# Varying an antibody Fv against a putative pre-16S rRNA nuclease

The target, a putative pre-16S rRNA nuclease from Verrucomicrobiales: MSDWIKAMGMDYGAARIGLAVSDDIGLLAHPLETVSAADPDRAAGRIAELVRERKTEDLVVGLPLHMDGGEGDAVTAVRRFVERLRPLLPAGVRVHERDERHSTRDAMAKLHAAGRTTKNTRKIIDQAAAVEILQGWLDQRAGG

The starting antibody Fv: VH: EVQLVESGGGLVKPGGSLKLSCAASGFNFEYYAMSWVRQTPEKRLEWVAMIQPLIDKKYYPDSVKGRFTISRDNAKNTLYLQMSSLRSEDTAMYYCARLEPGYWFDYWGQGTLVTVSS VL: DIQMTQSPASQSASLGESVTITCLASQTVRKGLAWYQQKPGKSPQLLIYAASTLADGVPSRFSGSGSGTKFSFKISSLQAEDFVSYYCQQVYNFQWTFGGGTKLEIK

This is the structural model for those sequences.
Amino acid sequence: MSDWIKAMGMDYGAARIGLAVSDDIGLLAHPLETVSAADPDRAAGRIAELVRERKTEDLVVGLPLHMDGGEGDAVTAVRRFVERLRPLLPAGVRVHERDERHSTRDAMAKLHAAGRTTKNTRKIIDQAAAVEILQGWLDQRAGG
Amino acid sequence: EVQLVESGGGLVKPGGSLKLSCAASGFNFEYYAMSWVRQTPEKRLEWVAMIQPLIDKKYYPDSVKGRFTISRDNAKNTLYLQMSSLRSEDTAMYYCARLEPGYWFDYWGQGTLVTVSS
Amino acid sequence: DIQMTQSPASQSASLGESVTITCLASQTVRKGLAWYQQKPGKSPQLLIYAASTLADGVPSRFSGSGSGTKFSFKISSLQAEDFVSYYCQQVYNFQWTFGGGTKLEIK
């Protein structure tokens, strides 16, 4: 087992995918990149490249469940993208799904919109969502 | 150049409240985790609060949990520490510090002194 | 809670000598350890992170080593500006505990 936790968080959307990475000790999540999802093959390729470069061992993917725990088209879209991504990932990378039902996305959108262009705001919101997904996973691991 | 400037320290009686501010410049404030660290008169260093970038998730040691609240205003590039139910052991120089991704506290302000005394 | 025991509390040395400061963790912190320098009247400055990696701009005479519970910090060929205080800090959990500090004094 490595001395470090190498994890990446992913907030999938049809237009854009937000990415976050853990620090080397697995305590804090940090923003990484927003990737265009317009071409899903190119997006999957870019994400796989980042996974290789950072030697990611765990990929944590947000799962946009309905508030009652039900799965809809958004969950299907996420899983379809993960299945496109999976063959491109290095061997041994574990993919985790994380429930997003209590995400602070809307509150974050308000906080980050002040003083920003619309395009800039969308990139920051996507990365913030990925940070929230990964941080939740890291916190749960530490708590045990 | 990265600069962190604390203010709002002063003398306060036990049980009292005080709000510290830290003005940040020279970097993209909203992308960095920010923290408060204090140094007691005995020169002991203690971490007292941290707030993550973007998602504003907050962390505290047990010694201040429930009494101190960290917050940030990204539009003003300002970090805050709201302290309440102050005790004599809270007397310290309070530093604002930045957490560089992959590093620990890489930049610190000059500090602001809080004295809790009857 | 993770306790950090830093030794010695003070150390005298001459210019050009080498010194070693030790931090012991009460339980493993893996490589989650940082070292800071603090000059009188100033805030701490990061020297070493991840137990052994020098921060940008830090002279090569500073070094760190260790993993788990025992960590060492060494200054080779002491310069006049090095006679100040040094602290370790564990960052393995959200206690972020500091050692008690070492004051380095010129003989």

The site combines a hydrophobic target loop (Ile25, Leu27, Leu28), a strand carrying His30 and Pro31, and a helical face from Ile124 to Asp139. Binder residues are marked heavy or light and numbered sequentially along each chain. All structures and outcomes here are computed predictions, not measurements.

## Light G32N

Light Gly32, in CDR-L1, just grazes target Ile25. Does G32N improve binding?

No, it is predicted to make binding worse, so the starting design remains the incumbent, the best so far. The variant cannot be placed reliably on the target. A polar amide may fit poorly beside that isoleucine.

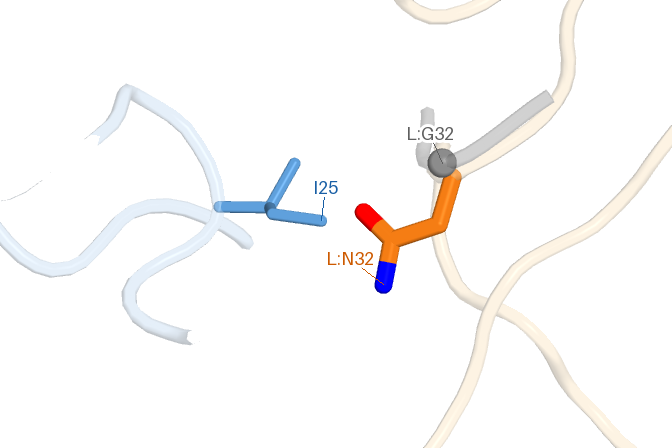
Light G32N beside target Ile25, with the old side chain gray, the new one orange and the target blue. In every panel, a dashed line is a polar contact in that particular model; the discussion ignores those that don't recur across predictions.

## Heavy P101A + light G32P + light F94Y

Heavy Pro101 rests on target His30, light Gly32 grazes target Ile25, and light Phe94 covers target Leu27 and Leu28. Should I worry that these substitutions might wreck binding?

Yes, binding is predicted to worsen, and the incumbent stays. Without a dependable pose, no contacts show which substitution is responsible.

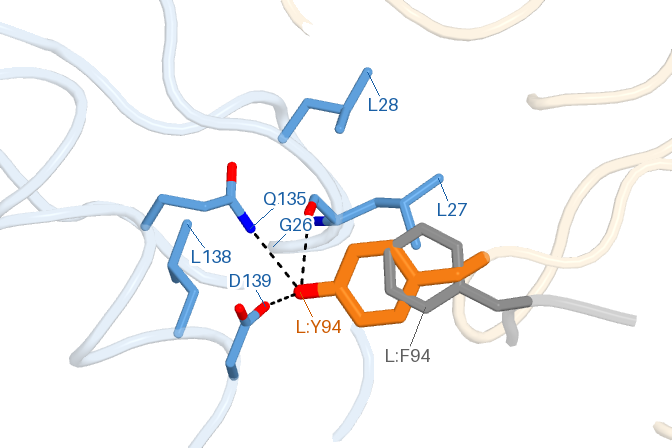
Light F94Y with target Leu27, Leu28, Gln135 and Asp139.

## Heavy Y103L

Heavy Tyr103, in CDR-H3, makes no lasting target contact. Does the Y103L variant bind more tightly than the incumbent?

Yes, it is predicted to bind far more tightly, and it takes over. Heavy Leu103 packs against target Asp23, Ile25 and Leu27. Light Trp96 leaves target Leu27 and Leu28, and heavy Tyr59 loses its hydrogen bond to target Asp139. Leucine probably fits this loop better than a broad ring, enough to outweigh those losses.

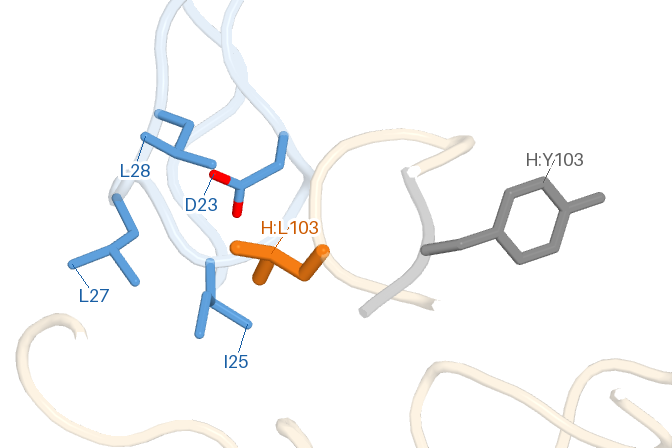
Heavy Y103L with target Asp23, Ile25, Leu27 and Leu28.

## Heavy P101I + light F94L

Heavy Pro101 now only brushes target Asp23, while light Phe94 lies against target Leu27 and Leu28. If my budget covers only improvements, does this pair qualify?

It qualifies; predicted binding goes up, and both are kept. Heavy Ile101 packs against target His30 and forms a backbone hydrogen bond with it, while light Leu94 retains both leucines. Heavy Tyr59 reaches target Leu28, and light Tyr92 replaces heavy Leu103 on target Ile25. The hold on the strand may help, though neither substitution is tested alone.

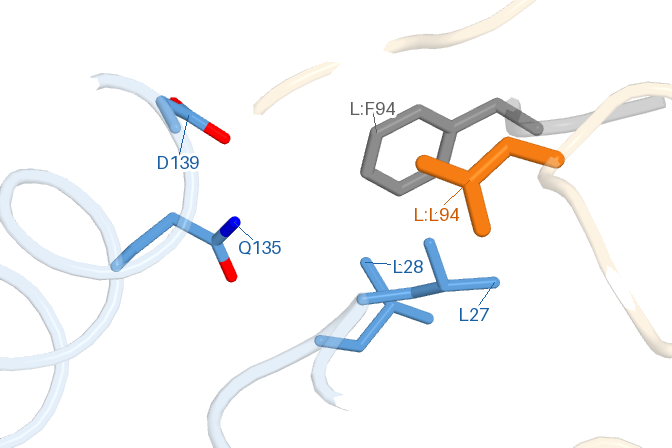
Light F94L with target Leu27, Leu28, Gln135 and Asp139.

## Heavy I101L

Heavy Ile101 holds target His30 through packing and a backbone hydrogen bond. Is I101L expected to enhance or reduce affinity?

It is expected to reduce it, so isoleucine stays. Leucine touches target Val21 and His30 but lacks the hydrogen bond, and light Tyr92 leaves target Ile25. Isoleucine branches closer to the backbone, which may steady CDR-H3.

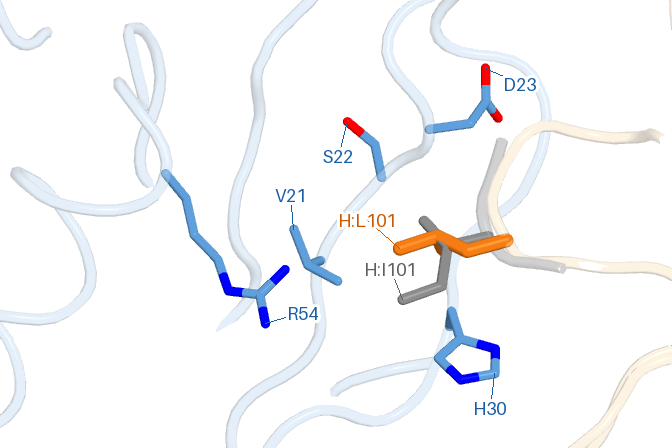
Heavy I101L with target Val21, Asp23 and His30.

## Heavy Y59G

Heavy Tyr59, in CDR-H2, leans on target Leu28. Does Y59G improve binding?

No, it makes predicted binding much worse and is dropped. Glycine has no persistent target contact, and new packing between heavy Lys57 and target Gln135 does not compensate. Removing the ring probably uncovers hydrophobic surface and loosens the backbone.

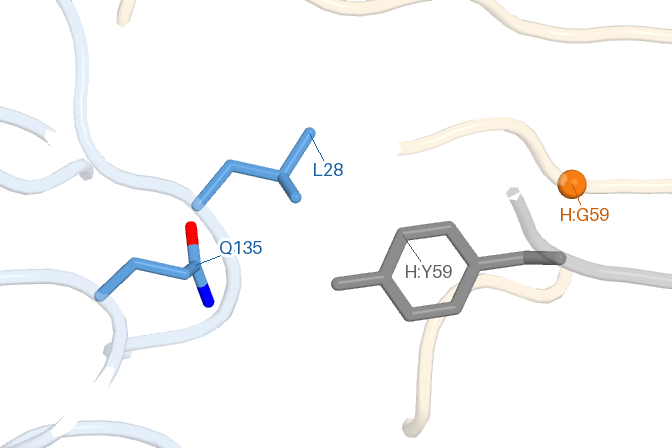
Heavy Y59G with target Leu28 and Gln135.

## Heavy Y31L + heavy A33S + light G32A

Heavy Tyr31, in CDR-H1, meets target Pro31 and Ile124; heavy Ala33 and light Gly32 have no consistent target partner. I'm worried these substitutions might wreck binding. Should I be?

No, they are predicted to enhance it, and all three carry forward. Heavy Leu31 keeps target Pro31, heavy Ser33 skims target His30, and light Ala32 packs against target Ile25. Heavy Leu103 regains target Ile25, and light Trp96 regains target Leu28. Alanine's methyl plausibly suits a nonpolar spot where asparagine does not, but the credit belongs to the group.

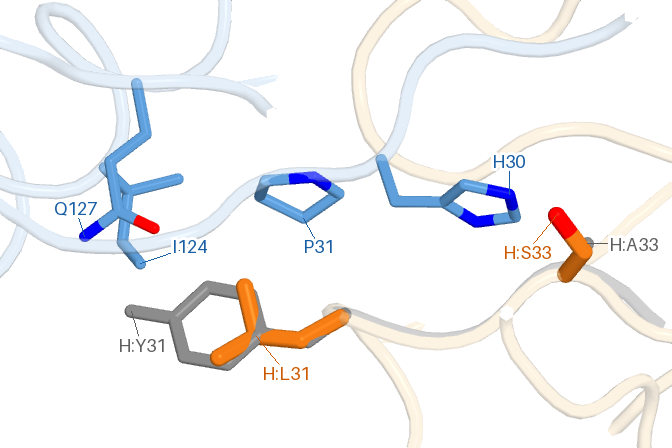
Heavy Y31L + A33S with target His30, Pro31, Ile124 and Gln127.

## Heavy W104G + light K31R + light N93S

Heavy Trp104 now has no stable target contact, light Lys31 lies on target Trp4, and light Asn93 brushes target Leu27. Does this variant bind more tightly than the incumbent?

No; modelled binding is far weaker, and the incumbent stands. Light Arg31 keeps target Trp4, while heavy Gly104 and light Ser93 hold no target residue. Heavy Leu103 loses its packing on target Asp23, Ile25 and Leu27, suggesting a disturbed CDR-H3.

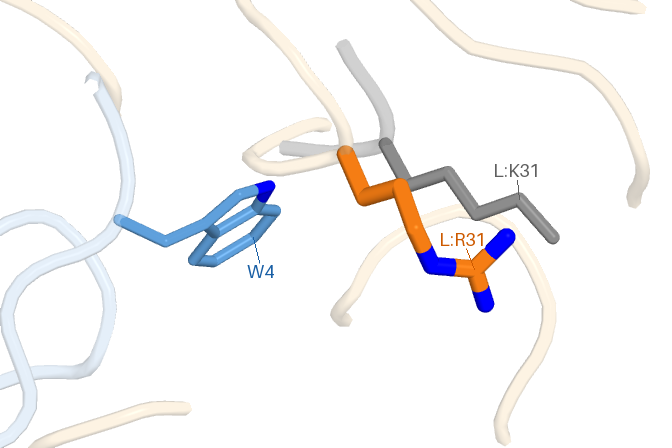
Light K31R with target Trp4.

## Heavy W104G

Here heavy Trp104, with no firm hold on the target, changes alone. I can only afford improvements; does W104G qualify?

It doesn't; predicted binding falls sharply, so tryptophan stays. Glycine likewise finds no target partner. Despite some new packing elsewhere, heavy Leu103 loses target Leu28 and light Tyr92 loses target Ile25. The large ring probably props up neighbouring loops, and its removal could account for the previous result.

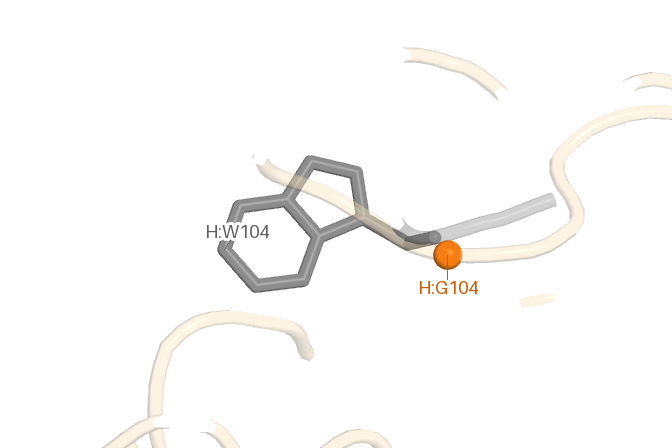
Heavy W104G, with no target residue near enough to draw.

## Heavy P53A + heavy K57R + light K31R

Heavy Pro53 sits on target Pro31, heavy Lys57 forms a salt bridge with target Asp139, and light Lys31 meets target Trp4. Is this trio expected to enhance or reduce affinity?

It is expected to enhance it, and becomes the incumbent. All three contacts persist. Heavy Leu31 gains a backbone hydrogen bond to target His30, while heavy Leu103 loses target Ile25. Alanine may let neighbouring loops settle, and arginine's flat, charged end suits both carboxylates and aromatic rings, but their contributions cannot be separated.

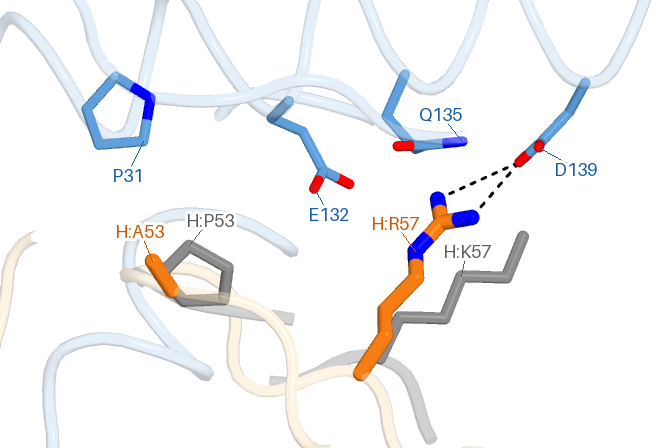
Heavy P53A + K57R with target Pro31, Glu132, Gln135 and Asp139.

## Heavy I101L + heavy L103V + light N93L

Heavy Ile101 packs against target Val21 and His30, and heavy Leu103 against target Asp23, Leu27 and Leu28. Light Asn93 grazes target Leu27. Does this variant improve binding?

No, predicted binding is much worse, and it is discarded. Both new heavy residues make only glancing contacts, light Leu93 makes no lasting one, and heavy Leu31 loses its hydrogen bond. Valine may be too short, compounding a leucine substitution already unfavorable alone.

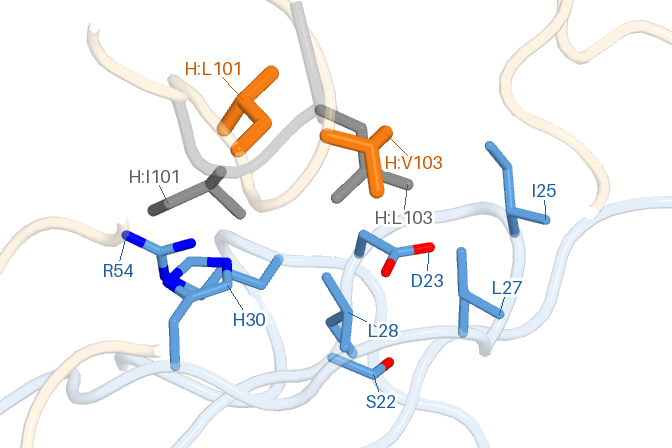
Heavy I101L + L103V with target Asp23, Ile25, Leu27, Leu28 and His30.

## Heavy E30V + I55W + I101Y

Heavy Glu30 forms a salt bridge with target Arg116 and touches target Ile124. Heavy Ile55 meets target Val131, Glu132 and Gln135, and heavy Ile101 meets target Val21 and His30. Should I fear for binding with these substitutions?

Yes, it is predicted to worsen greatly, so none is kept. No trustworthy pose emerges. Lost charge pairing or crowding by two large rings could be responsible, but both are conjecture.

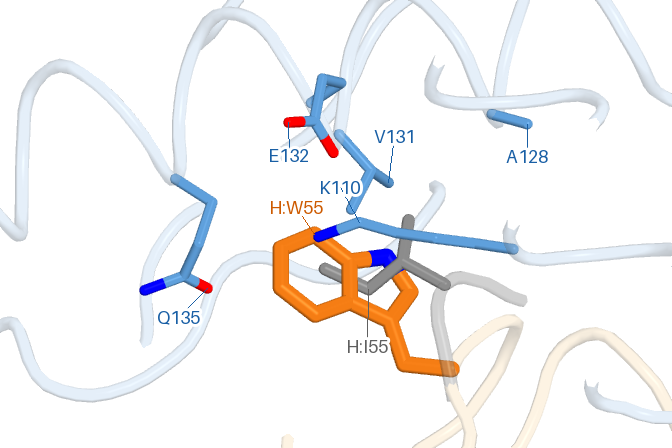
Heavy I55W with target Ala128, Val131, Glu132 and Gln135.

## Heavy A53M + light L94F

Heavy Ala53 touches target Pro31, and light Leu94 covers target Leu27 and Leu28. Does this variant bind more tightly than the incumbent?

No; computed binding is far weaker, and the incumbent remains. Both positions keep their partners, and heavy Met53 adds target His30. However, heavy Leu31 loses its hold on target His30 and Pro31, and heavy Tyr59 leaves target Leu28. The bulkier side chains may displace their neighbours.

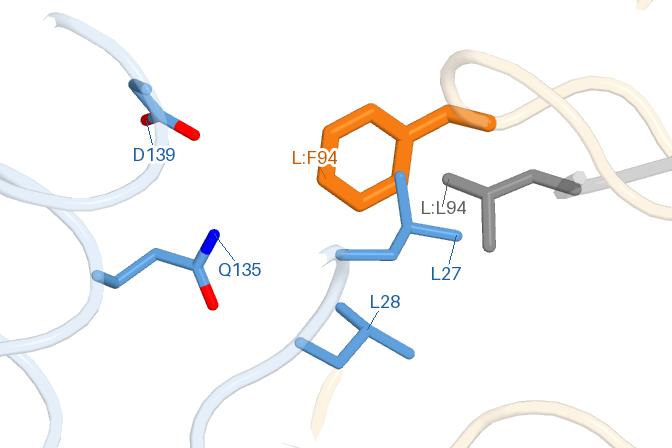
Light L94F with target Leu27, Leu28, Gln135 and Asp139.

## Heavy L31F + light R30Y

Heavy Leu31 has its backbone bond to target His30 and rests on target Pro31. Light Arg30 hydrogen-bonds to the backbone of target Asp3. On a budget reserved for improvements, does this pair qualify?

It doesn't; predicted binding is about flat, and the incumbent stays. Heavy Phe31 spans target Pro31, Ile124 and Gln127 but gives up the backbone bond. Light Tyr30 hydrogen-bonds to target Asp3 and packs against it and target Trp4. Gains and losses may cancel.

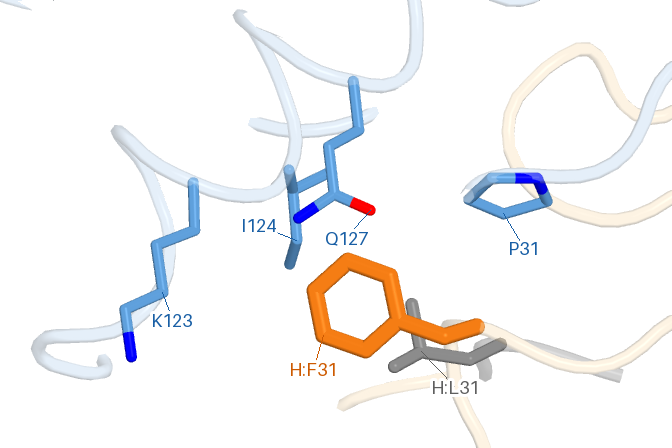
Heavy L31F with target Pro31, Lys123, Ile124 and Gln127.

## Heavy L31F + heavy L103F + light L94F

Heavy Leu31 holds target His30 and Pro31. Heavy Leu103 touches target Asp23 and shares target Leu27 and Leu28 with light Leu94. Are three phenylalanines expected to enhance or reduce affinity?

They are expected to reduce it greatly, and are dropped. Heavy Phe31 trades the backbone bond for target Ile124, while the other two keep their partners. The contacts explain little; two rings may crowd the same target loop.

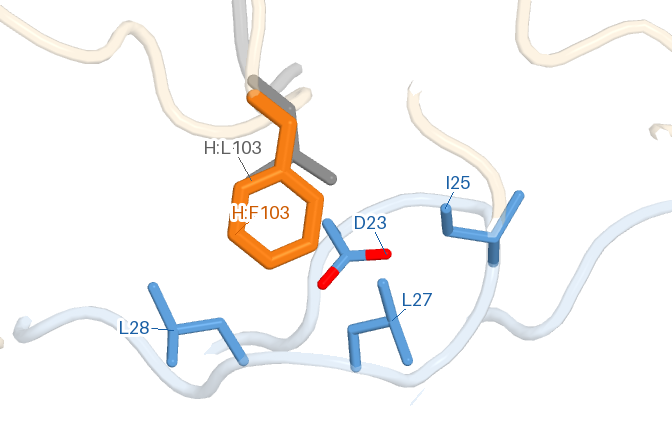
Heavy L103F with target Asp23, Ile25, Leu27 and Leu28.

## Heavy I55L + R57K

Heavy Ile55 lies along target Val131, Glu132 and Gln135, and heavy Arg57 forms a salt bridge with target Asp139. Does this pair improve binding?

No, it is predicted to be roughly neutral and is not adopted. Heavy Leu55 adds target Met108, but heavy Lys57 scarcely reaches target Asp139. The backbone bond to target His30 passes from heavy Leu31 to heavy Ile101. Extra packing may offset the lost salt bridge.

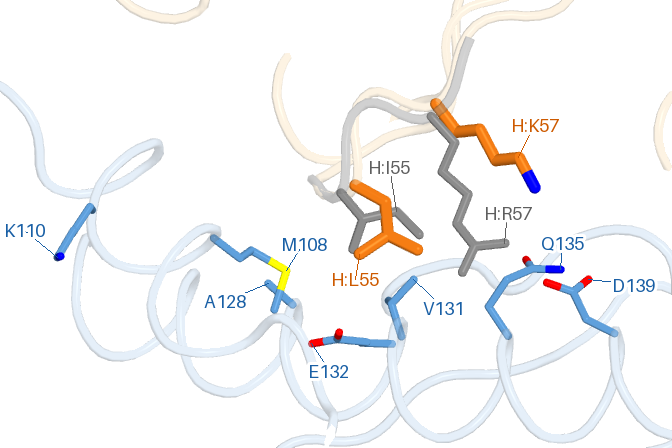
Heavy I55L + R57K with target Met108, Val131, Glu132, Gln135 and Asp139.

## The resulting design

The overall best carries heavy Y31L + A33S + P53A + K57R + P101I + Y103L and light K31R + G32A + F94L. Its interface is confidently modelled, and it is predicted to bind far better than the start.

Its sequence: VH: EVQLVESGGGLVKPGGSLKLSCAASGFNFELYSMSWVRQTPEKRLEWVAMIQALIDRKYYPDSVKGRFTISRDNAKNTLYLQMSSLRSEDTAMYYCARLEIGLWFDYWGQGTLVTVSS VL: DIQMTQSPASQSASLGESVTITCLASQTVRRALAWYQQKPGKSPQLLIYAASTLADGVPSRFSGSGSGTKFSFKISSLQAEDFVSYYCQQVYNLQWTFGGGTKLEIK

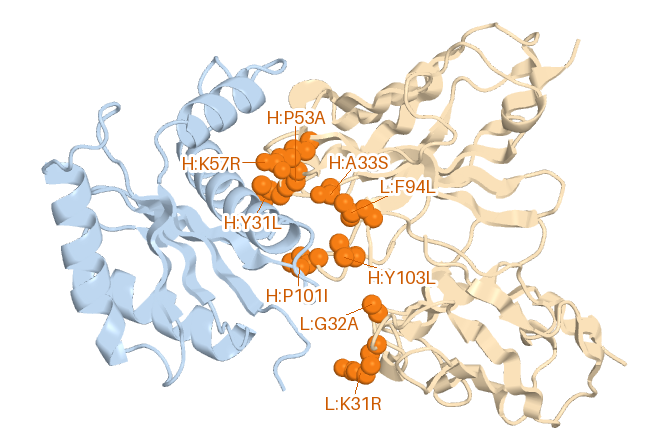
The final complex, with the target pale blue, the binder pale orange and side chains that differ from the start as orange spheres.

## What does this target want from a binder?

The predictions favor compact aliphatic side chains around target Ile25, Leu27 and Leu28. Heavy Leu103 has the clearest support, while light Ala32 and Leu94 arrive within groups. Two aromatics are worth preserving: heavy Tyr59 on target Leu28, and heavy Trp104, apparently as internal support.

At target His30 and Pro31, they favor heavy Ile101 over leucine and, less certainly, a small heavy residue 53 and a backbone hydrogen bond to the histidine. Heavy Leu54 and Ile55 supply hydrophobic packing on the helical face. Polar pairs complete the interface: heavy Gln52 with target Gln135, heavy Glu30 with target Arg116, and heavy Arg57 with target Asp139.

The predictions argue against glycine at heavy 59 or 104 and asparagine at light 32. Combined substitutions also suggest avoiding valine or phenylalanine at heavy 103, and extra bulk at heavy 53, 55 or 101 or light 94.